Side-chain swaps in a minibinder against an ArsR/SmtB family transcription factor

The site on this ArsR/SmtB family transcription factor, from an unclassified Halogeometricum, poses a problem of mixed chemistry. Helices bearing small and polar side chains lie next to two strands that carry arginine, lysine and tryptophan. A binder must accommodate charges and replace the hydrogen bonds of displaced water, with little hydrophobic surface to draw on. All structures and outcomes here are computed, so they forecast binding and do not measure it.

The target sequence, possibly one domain of the protein, is: MVQGAKFDGEAVEESGDCCGTADVGSTGVNDRTVERDVETLKALGSDTRYRVVRLLVAAEEELCVCEITPRFEVSDSAVSHALSDLAEAGLISRRKQGTWRYYRPTERATKLVDALDATRGEER

The 70-residue starting binder is: QHYYFEEYDDLMVFLQSNAHYVIRLKHGGDKEAFDNLMAQLRGFKADFEAEGKDDDAEEAQDMLDYLEAN

Predicted complex (target, then binder):
């Protein structure tokens, strides 16, 4: 099993190992973008945080924190930390109206959830 | 026995998630517990004022006003 590494007229065959000859140029992302995207994906990589995002996307309206916390079996503090972590990752945004905090998904979070739903079953 | 909050965001999530219970503390449940929560909220507000975090101080004051009015 031999693969030619270069064509100059006739194919050159070489032994059947994986000698990567792919010339992948720039991937189009810099280190800061990679770091930010990894942080975003890590924020979604928690059962509680992911379920918060799904709740907010499904709601189609902003939810106050009093509508969020009863949906979860974790403490109010754990929900508070999940909301803070998701906001820092750019997946939700907080708005104050009077006394109350309201949360909504960002466009980025909505598109990420849509992508998961749209590709479900493509793992086969 | 009384709730203690090291972080402002945790206090606010607690107050907003448990507003009915907190108001019941004020009106005969456990007035000392209510006063303790109010004191903590005032403490955070004072810290924000000292740090020049006016938006946070306003949020804290709005919650103080809400709980005092109800």
């Amino acid at each position: 099993m031999v693969q030619g590494a270069k064509f100059d007229g006739e194919a050159v065959e070489e032994s059947g190992d994986c000698c990567g000859t792919a010339d992948v140029g720039s991937t189009g992302v810099n280190d800061r973008t990679v770091e930010r995207d990894v942080e975003t994906l890590k924020a979604l990589g928690s059962d509680t945080r992911y379920r918060v995002v799904r709740l907010l996307v499904a709601a189609e309206e902003e939810l106050c924190v009093c509508e969020i916390t009863p949906r979860f079996e974790v403490s109010d503090s754990a929900v508070s930390h999940a909301l803070s972590d998701l906001a820092e990752a750019g997946l939700i945004s907080r708005r104050k109206q009077g006394t109350w905090r309201y949360y909504r998904p960002t466009e980025r979070a909505t598109k990420l959830v849509d992508a998961l739903d749209a590709t479900r079953g493509e793992e086969r | 026995q009384h709730y203690y909050f090291e972080e402002y965001d945790d206090l606010m999530v607690f107050l907003q998630s448990n507003a009915h219970y907190v108001i019941r503390l004020k009106h005969g449940g456990d007035k000392e517990a209510f006063d303790n929560l109010m004191a903590q909220l005032r403490g955070f507000k004072a810290d924000f004022e000292a740090e020049g975090k006016d938006d946070d101080a306003e949020e804290a004051q709005d919650m103080l006003d809400y709980l005092e009015a109800n």

The binder's first helix reaches both the target's helices and its strands, while the third helix meets the strands and the loop between them. Each trial makes one swap in the current lead, initially the starting binder, and is compared with that lead.

Trial 1. S17Y is predicted to be very harmful. Ser17, in the binder's first helix, rests against the target's Thr69 and hydrogen-bonds to it, whereas the tyrosine variant cannot be placed on the target with confidence. Tyrosine keeps a hydroxyl but holds it at the end of a large ring, probably too far out for so close a partner.

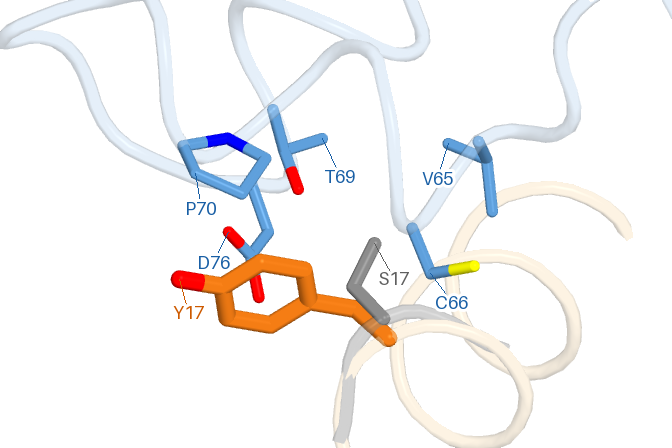
S17Y near the target's Val65, Cys66, Thr69 and Asp76, with the old side chain gray, the new one orange and target residues blue. These views use one predicted model apiece and draw its polar contacts as dashes; the text goes by what most predictions agree on, which may be fewer bonds.

Trial 2. With V13H, computed binding goes down sharply. Val13, also in the first helix, nestles among the target's Val65, Asp76 and Ser80. Histidine yields no reliable complex, which suggests that a larger, polar ring fits poorly where a compact hydrocarbon sat.

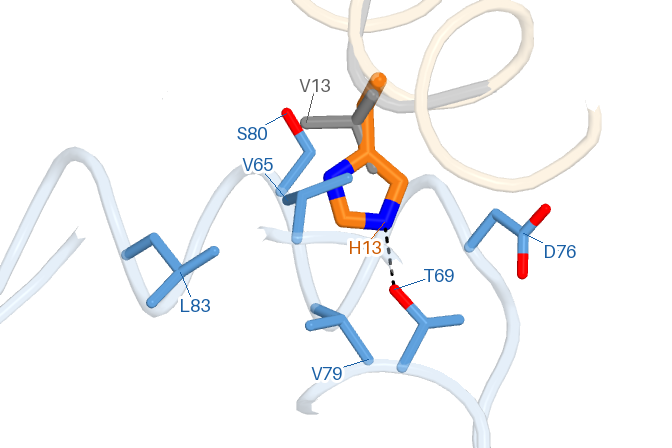
V13H with the target's Val65, Thr69, Asp76 and Ser80.

Trial 3. K31T is predicted to be harmless, though it brings no gain and is not kept. The position lies in the binder's second helix, and neither lysine nor threonine makes a lasting contact with the target, which plausibly explains the indifference.

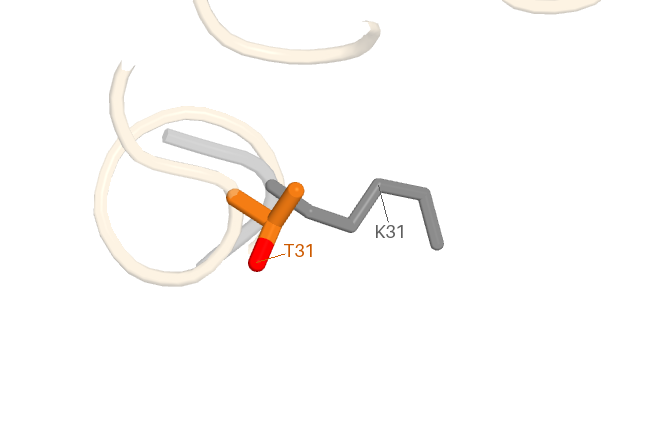
K31T, with no target residue near enough to be drawn.

Trial 4. The E59R variant ranks far lower. Glu59, in the binder's third helix, lies against the target's Lys96 and Arg101 and forms a salt bridge with the latter. With arginine the binding mode becomes uncertain. The likely cause is that a negative charge suited to this basic patch has been replaced by a positive one.

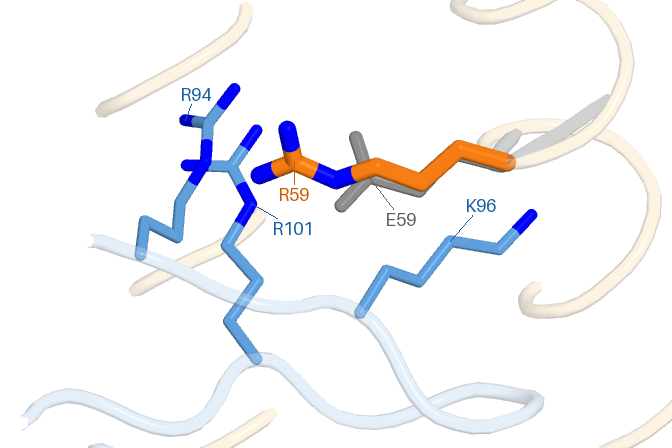
E59R, laid onto the earlier design's pose, with the target's Arg94, Lys96 and Arg101.

Trial 5. Y66F leaves computed binding about level, and the lead is unchanged. In the third helix, phenylalanine covers the target's Thr99 and Trp100 as tyrosine does, so the hydroxyl appears dispensable. The binder's Asp62 loses its salt bridge to the target's Lys96 without evident net cost.

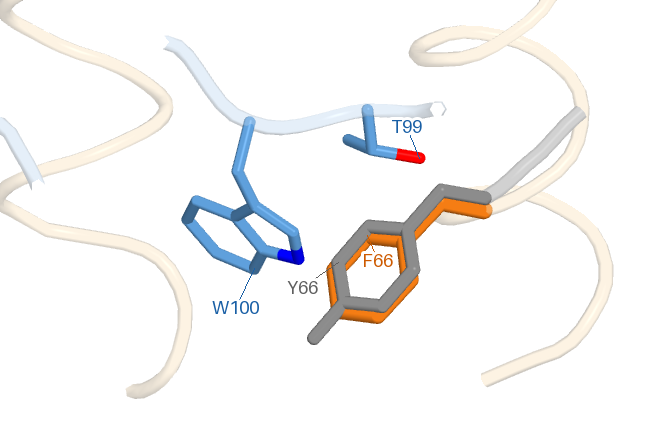
Y66F beside the target's Thr99 and Trp100.

Trial 6. V13Q is expected to give a much weaker binder. Valine's snug contacts with the target's Val65, Asp76 and Ser80 give way to a complex too uncertain to interpret. Like histidine, glutamine is both longer and more polar than valine, so either property could be responsible.

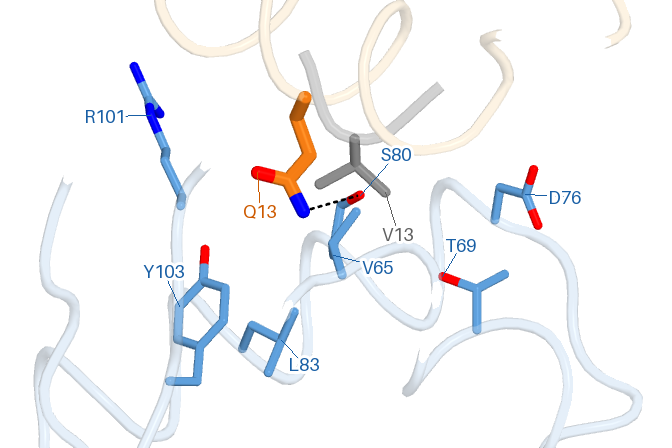
V13Q among the target's Val65, Thr69, Asp76 and Ser80.

Trial 7. M12I is predicted to be helpful, and the variant becomes the current lead. Both side chains lean from the first helix onto the target's Arg101. Elsewhere, the binder's Asp9 loses its salt bridge to the target's Arg94, and Val13 its contact with the target's Asp76. These changes do not explain the gain, although the less flexible isoleucine may give up less freedom on binding.

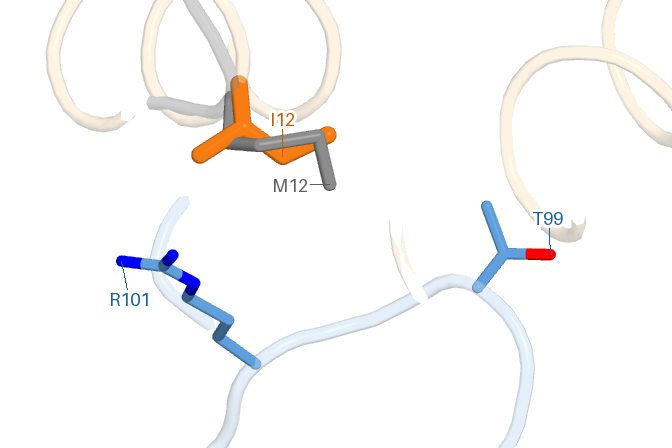
M12I with the target's Thr99 and Arg101.

Trial 8. Computed binding goes down steeply with V13M. In the current lead, Val13 touches the target's Val65 and Ser80, but the methionine variant has no dependable placement. Methionine is nonpolar, so polarity alone cannot account for the losses here, and size or shape seems more likely.

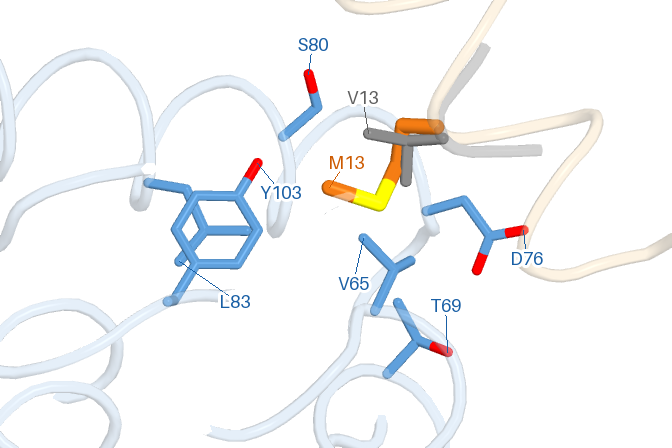
V13M with the target's Val65, Thr69, Asp76 and Ser80.

Trial 9. Y66V ranks lower. Valine still reaches the target's Thr99 but loses the contact that tyrosine makes with Trp100, and the binder's Asp62 replaces Met63 against Thr99. Since phenylalanine keeps the tryptophan contact and is tolerated, the reach of an aromatic ring appears to matter.

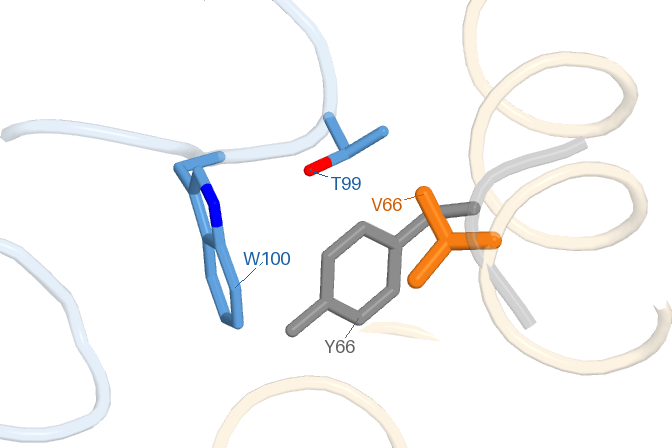
Y66V next to the target's Thr99 and Trp100.

Trial 10. The S17H variant is expected to be a far weaker binder. Serine hydrogen-bonds to the target's Thr69 at close range, while histidine leaves the docking unresolved. Imidazole can both donate and accept hydrogen bonds, so its bulk is the more plausible obstacle.

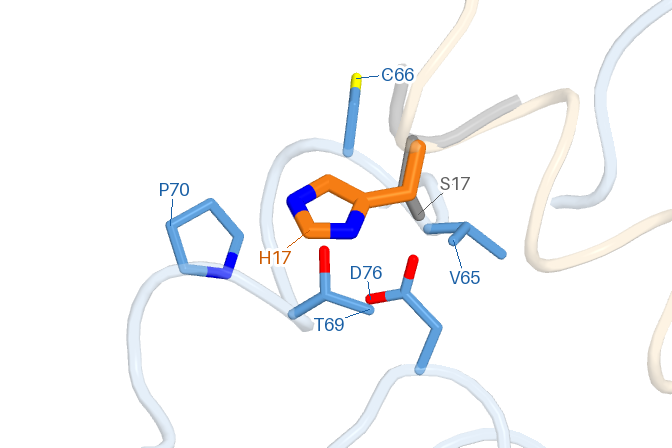
S17H near the target's Val65, Cys66, Thr69 and Asp76.

Trial 11. V13L is predicted to be strongly harmful. No trustworthy arrangement replaces the one in which valine meets the target's Val65 and Ser80. Leucine is equally aliphatic but has one more carbon and branches farther from the backbone, pointing to a tight limit on shape.

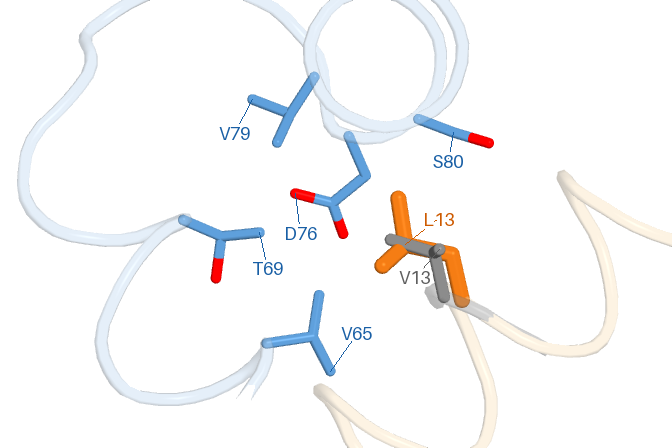
V13L among the target's Val65, Asp76, Val79 and Ser80.

Trial 12. S17R sends computed binding far down. The serine that bonds to the target's Thr69 becomes a long cation, and the complex is no longer well defined. The target's Asp76 is nearby, but any attraction to it seems unable to make up for the added size.

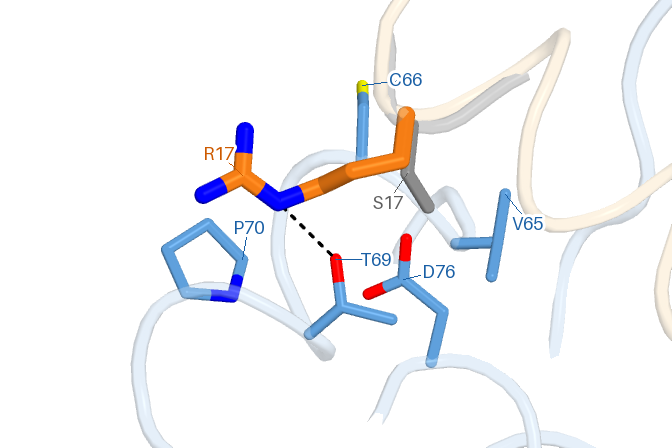
S17R with the target's Cys66, Thr69, Pro70 and Asp76.

Trial 13. V13H, now made in the lead carrying Ile12, ranks lower. This time a complex is resolved. Histidine retains valine's contacts with the target's Val65 and Ser80, adds Asp76 and Val79, and hydrogen-bonds to Thr69 and the Asp76 backbone. Meanwhile, the binder's Asp10 loses its hydrogen bond to the target's Ser77. The ring may win its extra contacts by disturbing the fit of the surrounding helix.

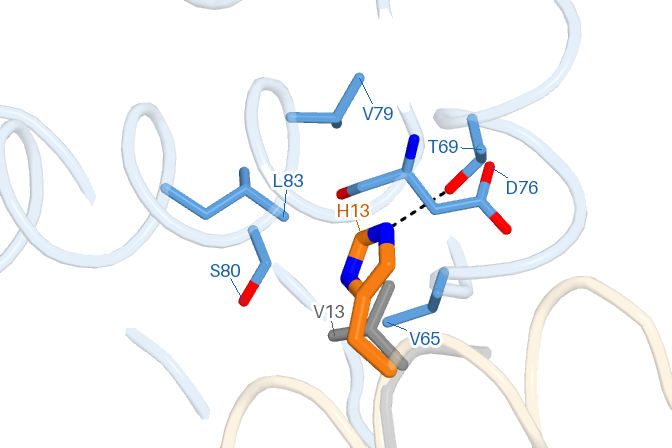
V13H with the target's Val65, Thr69, Asp76, Val79 and Ser80.

Trial 14. D9Y is expected to weaken binding greatly. Asp9, in the binder's first helix, forms a salt bridge with the target's Arg101 and a main-chain hydrogen bond to Ser80. The tyrosine variant finds no convincing position. The swap removes charge and adds bulk at once, and either could be the cause.

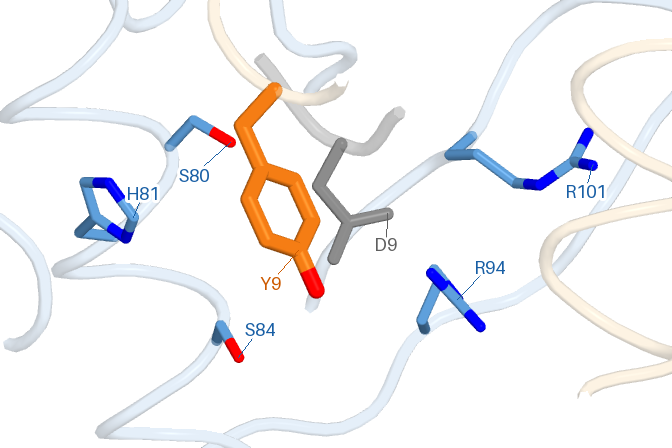
D9Y with the target's Ser80, Ser84, Arg94 and Arg101.

Trial 15. Q16K ranks far lower. From the first helix, Gln16 lies against the target's Val65, Trp100 and Arg101 and hydrogen-bonds to the backbone at Thr99 and Arg101. With lysine, the interface cannot be modelled reliably. Glutamine's amide can both donate and accept, whereas lysine only donates and brings a positive charge near an arginine, probably a poor match on both counts.

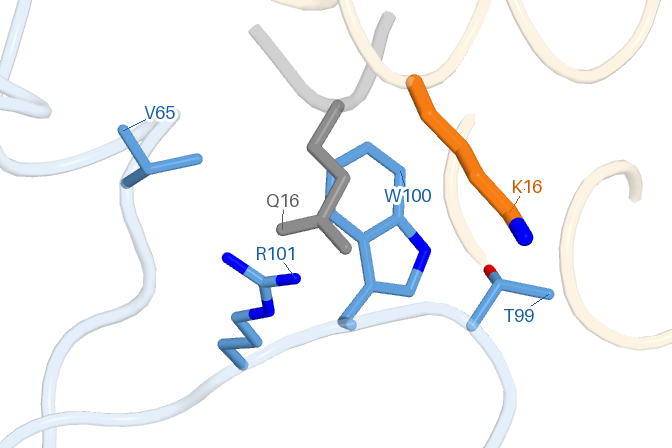
Q16K beside the target's Val65, Thr99, Trp100 and Arg101.

Trial 16. For S17Q, the prediction is a much weaker binder. Serine's close pairing with the target's Thr69 again gives way to an uncertain complex. Aromatic, charged and neutral amide replacements all fare alike, and what they share is being larger than serine.

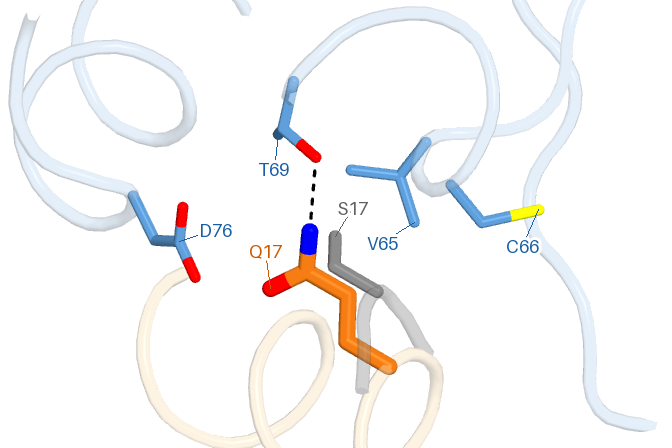
S17Q near the target's Val65, Cys66, Thr69 and Asp76.

Trial 17. Computed binding goes up with M63L, which is carried forward alongside Ile12. Leucine, in the third helix, rests on the target's Thr99 as methionine does. The binder's Ala19 now meets the target's Trp100, and Asp62 shifts its packing from the target's Gly98 to Lys96. Leucine may therefore let the binder settle more closely around this loop.

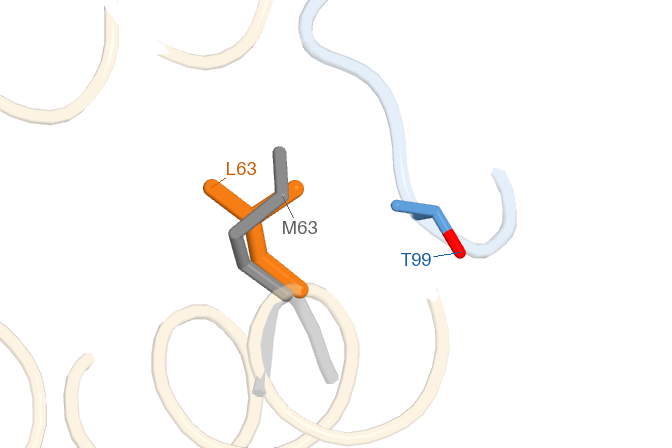
M63L against the target's Thr99.

Trial 18. E59Q is predicted to be severely harmful. Glutamate lies along the target's Lys96 and pairs with Arg101, but the glutamine variant lacks a credible binding mode. The two side chains are nearly the same size, so this result, together with E59R, implicates the negative charge itself.

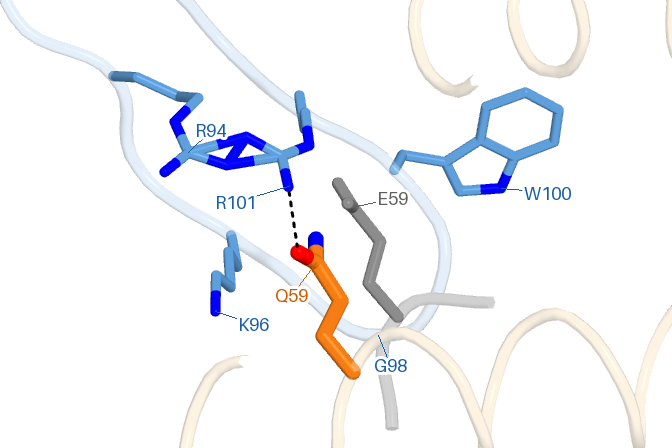
E59Q with the target's Arg94, Lys96, Trp100 and Arg101.

Trial 19. Y8F ranks higher and becomes the current lead. Tyrosine and phenylalanine alike only graze the target's Arg101 from the first helix, so the contacts do not explain why removing the hydroxyl helps.

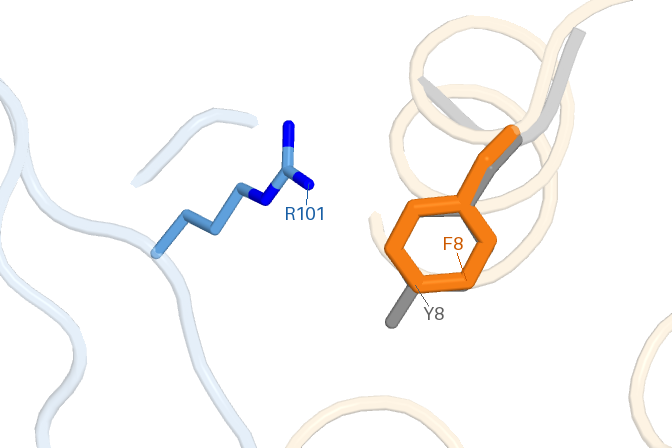
Y8F near the target's Arg101.

The best design overall combines Y8F, M12I and M63L. It ranks far higher than the starting binder, and its interface is predicted with confidence.

Its sequence is: QHYYFEEFDDLIVFLQSNAHYVIRLKHGGDKEAFDNLMAQLRGFKADFEAEGKDDDAEEAQDLLDYLEAN

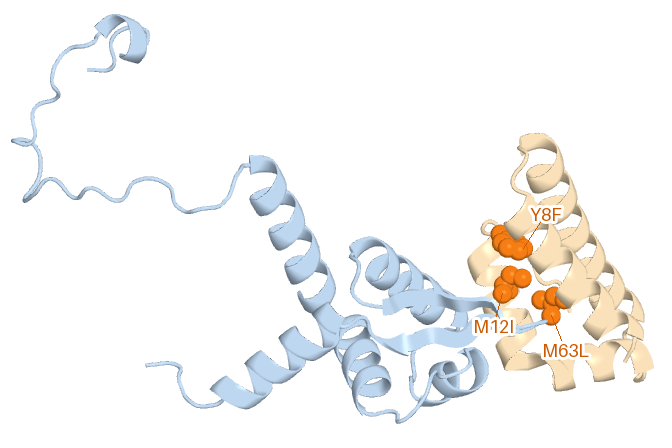
The whole final complex, with the target pale blue, the binder pale orange and the side chains that differ from the start as orange spheres.

Against this target, the predictions favor acidic side chains facing the basic strands. In the final model, the binder's Asp9 pairs with the target's Arg94 and Arg101, Glu59 with Arg101, and Asp62 with Lys96. The evidence for charge is clearest at position 59, while the Asp62 bridge appears less critical. They also favor glutamine at binder position 16, whose amide reaches the target's backbone, and small residues against the target's helices: valine at 13 and serine at 17. The binder's Asp10 hydrogen-bonds to the target's Ser80 and His81, and Asn18 to Asp76, but neither is tested by a swap.

Among nonpolar contacts, the predictions prefer isoleucine at binder position 12 against the target's Arg101, leucine at 63 against Thr99, and an aromatic ring at 66 that reaches Trp100. Phenylalanine is preferred to tyrosine at 8 for reasons that remain unclear. The changes to avoid are larger side chains at 13 or 17, even when they add contacts, loss of the acid at 59, tyrosine at 9, lysine at 16, and a side chain at 66 too short to meet the target's tryptophan.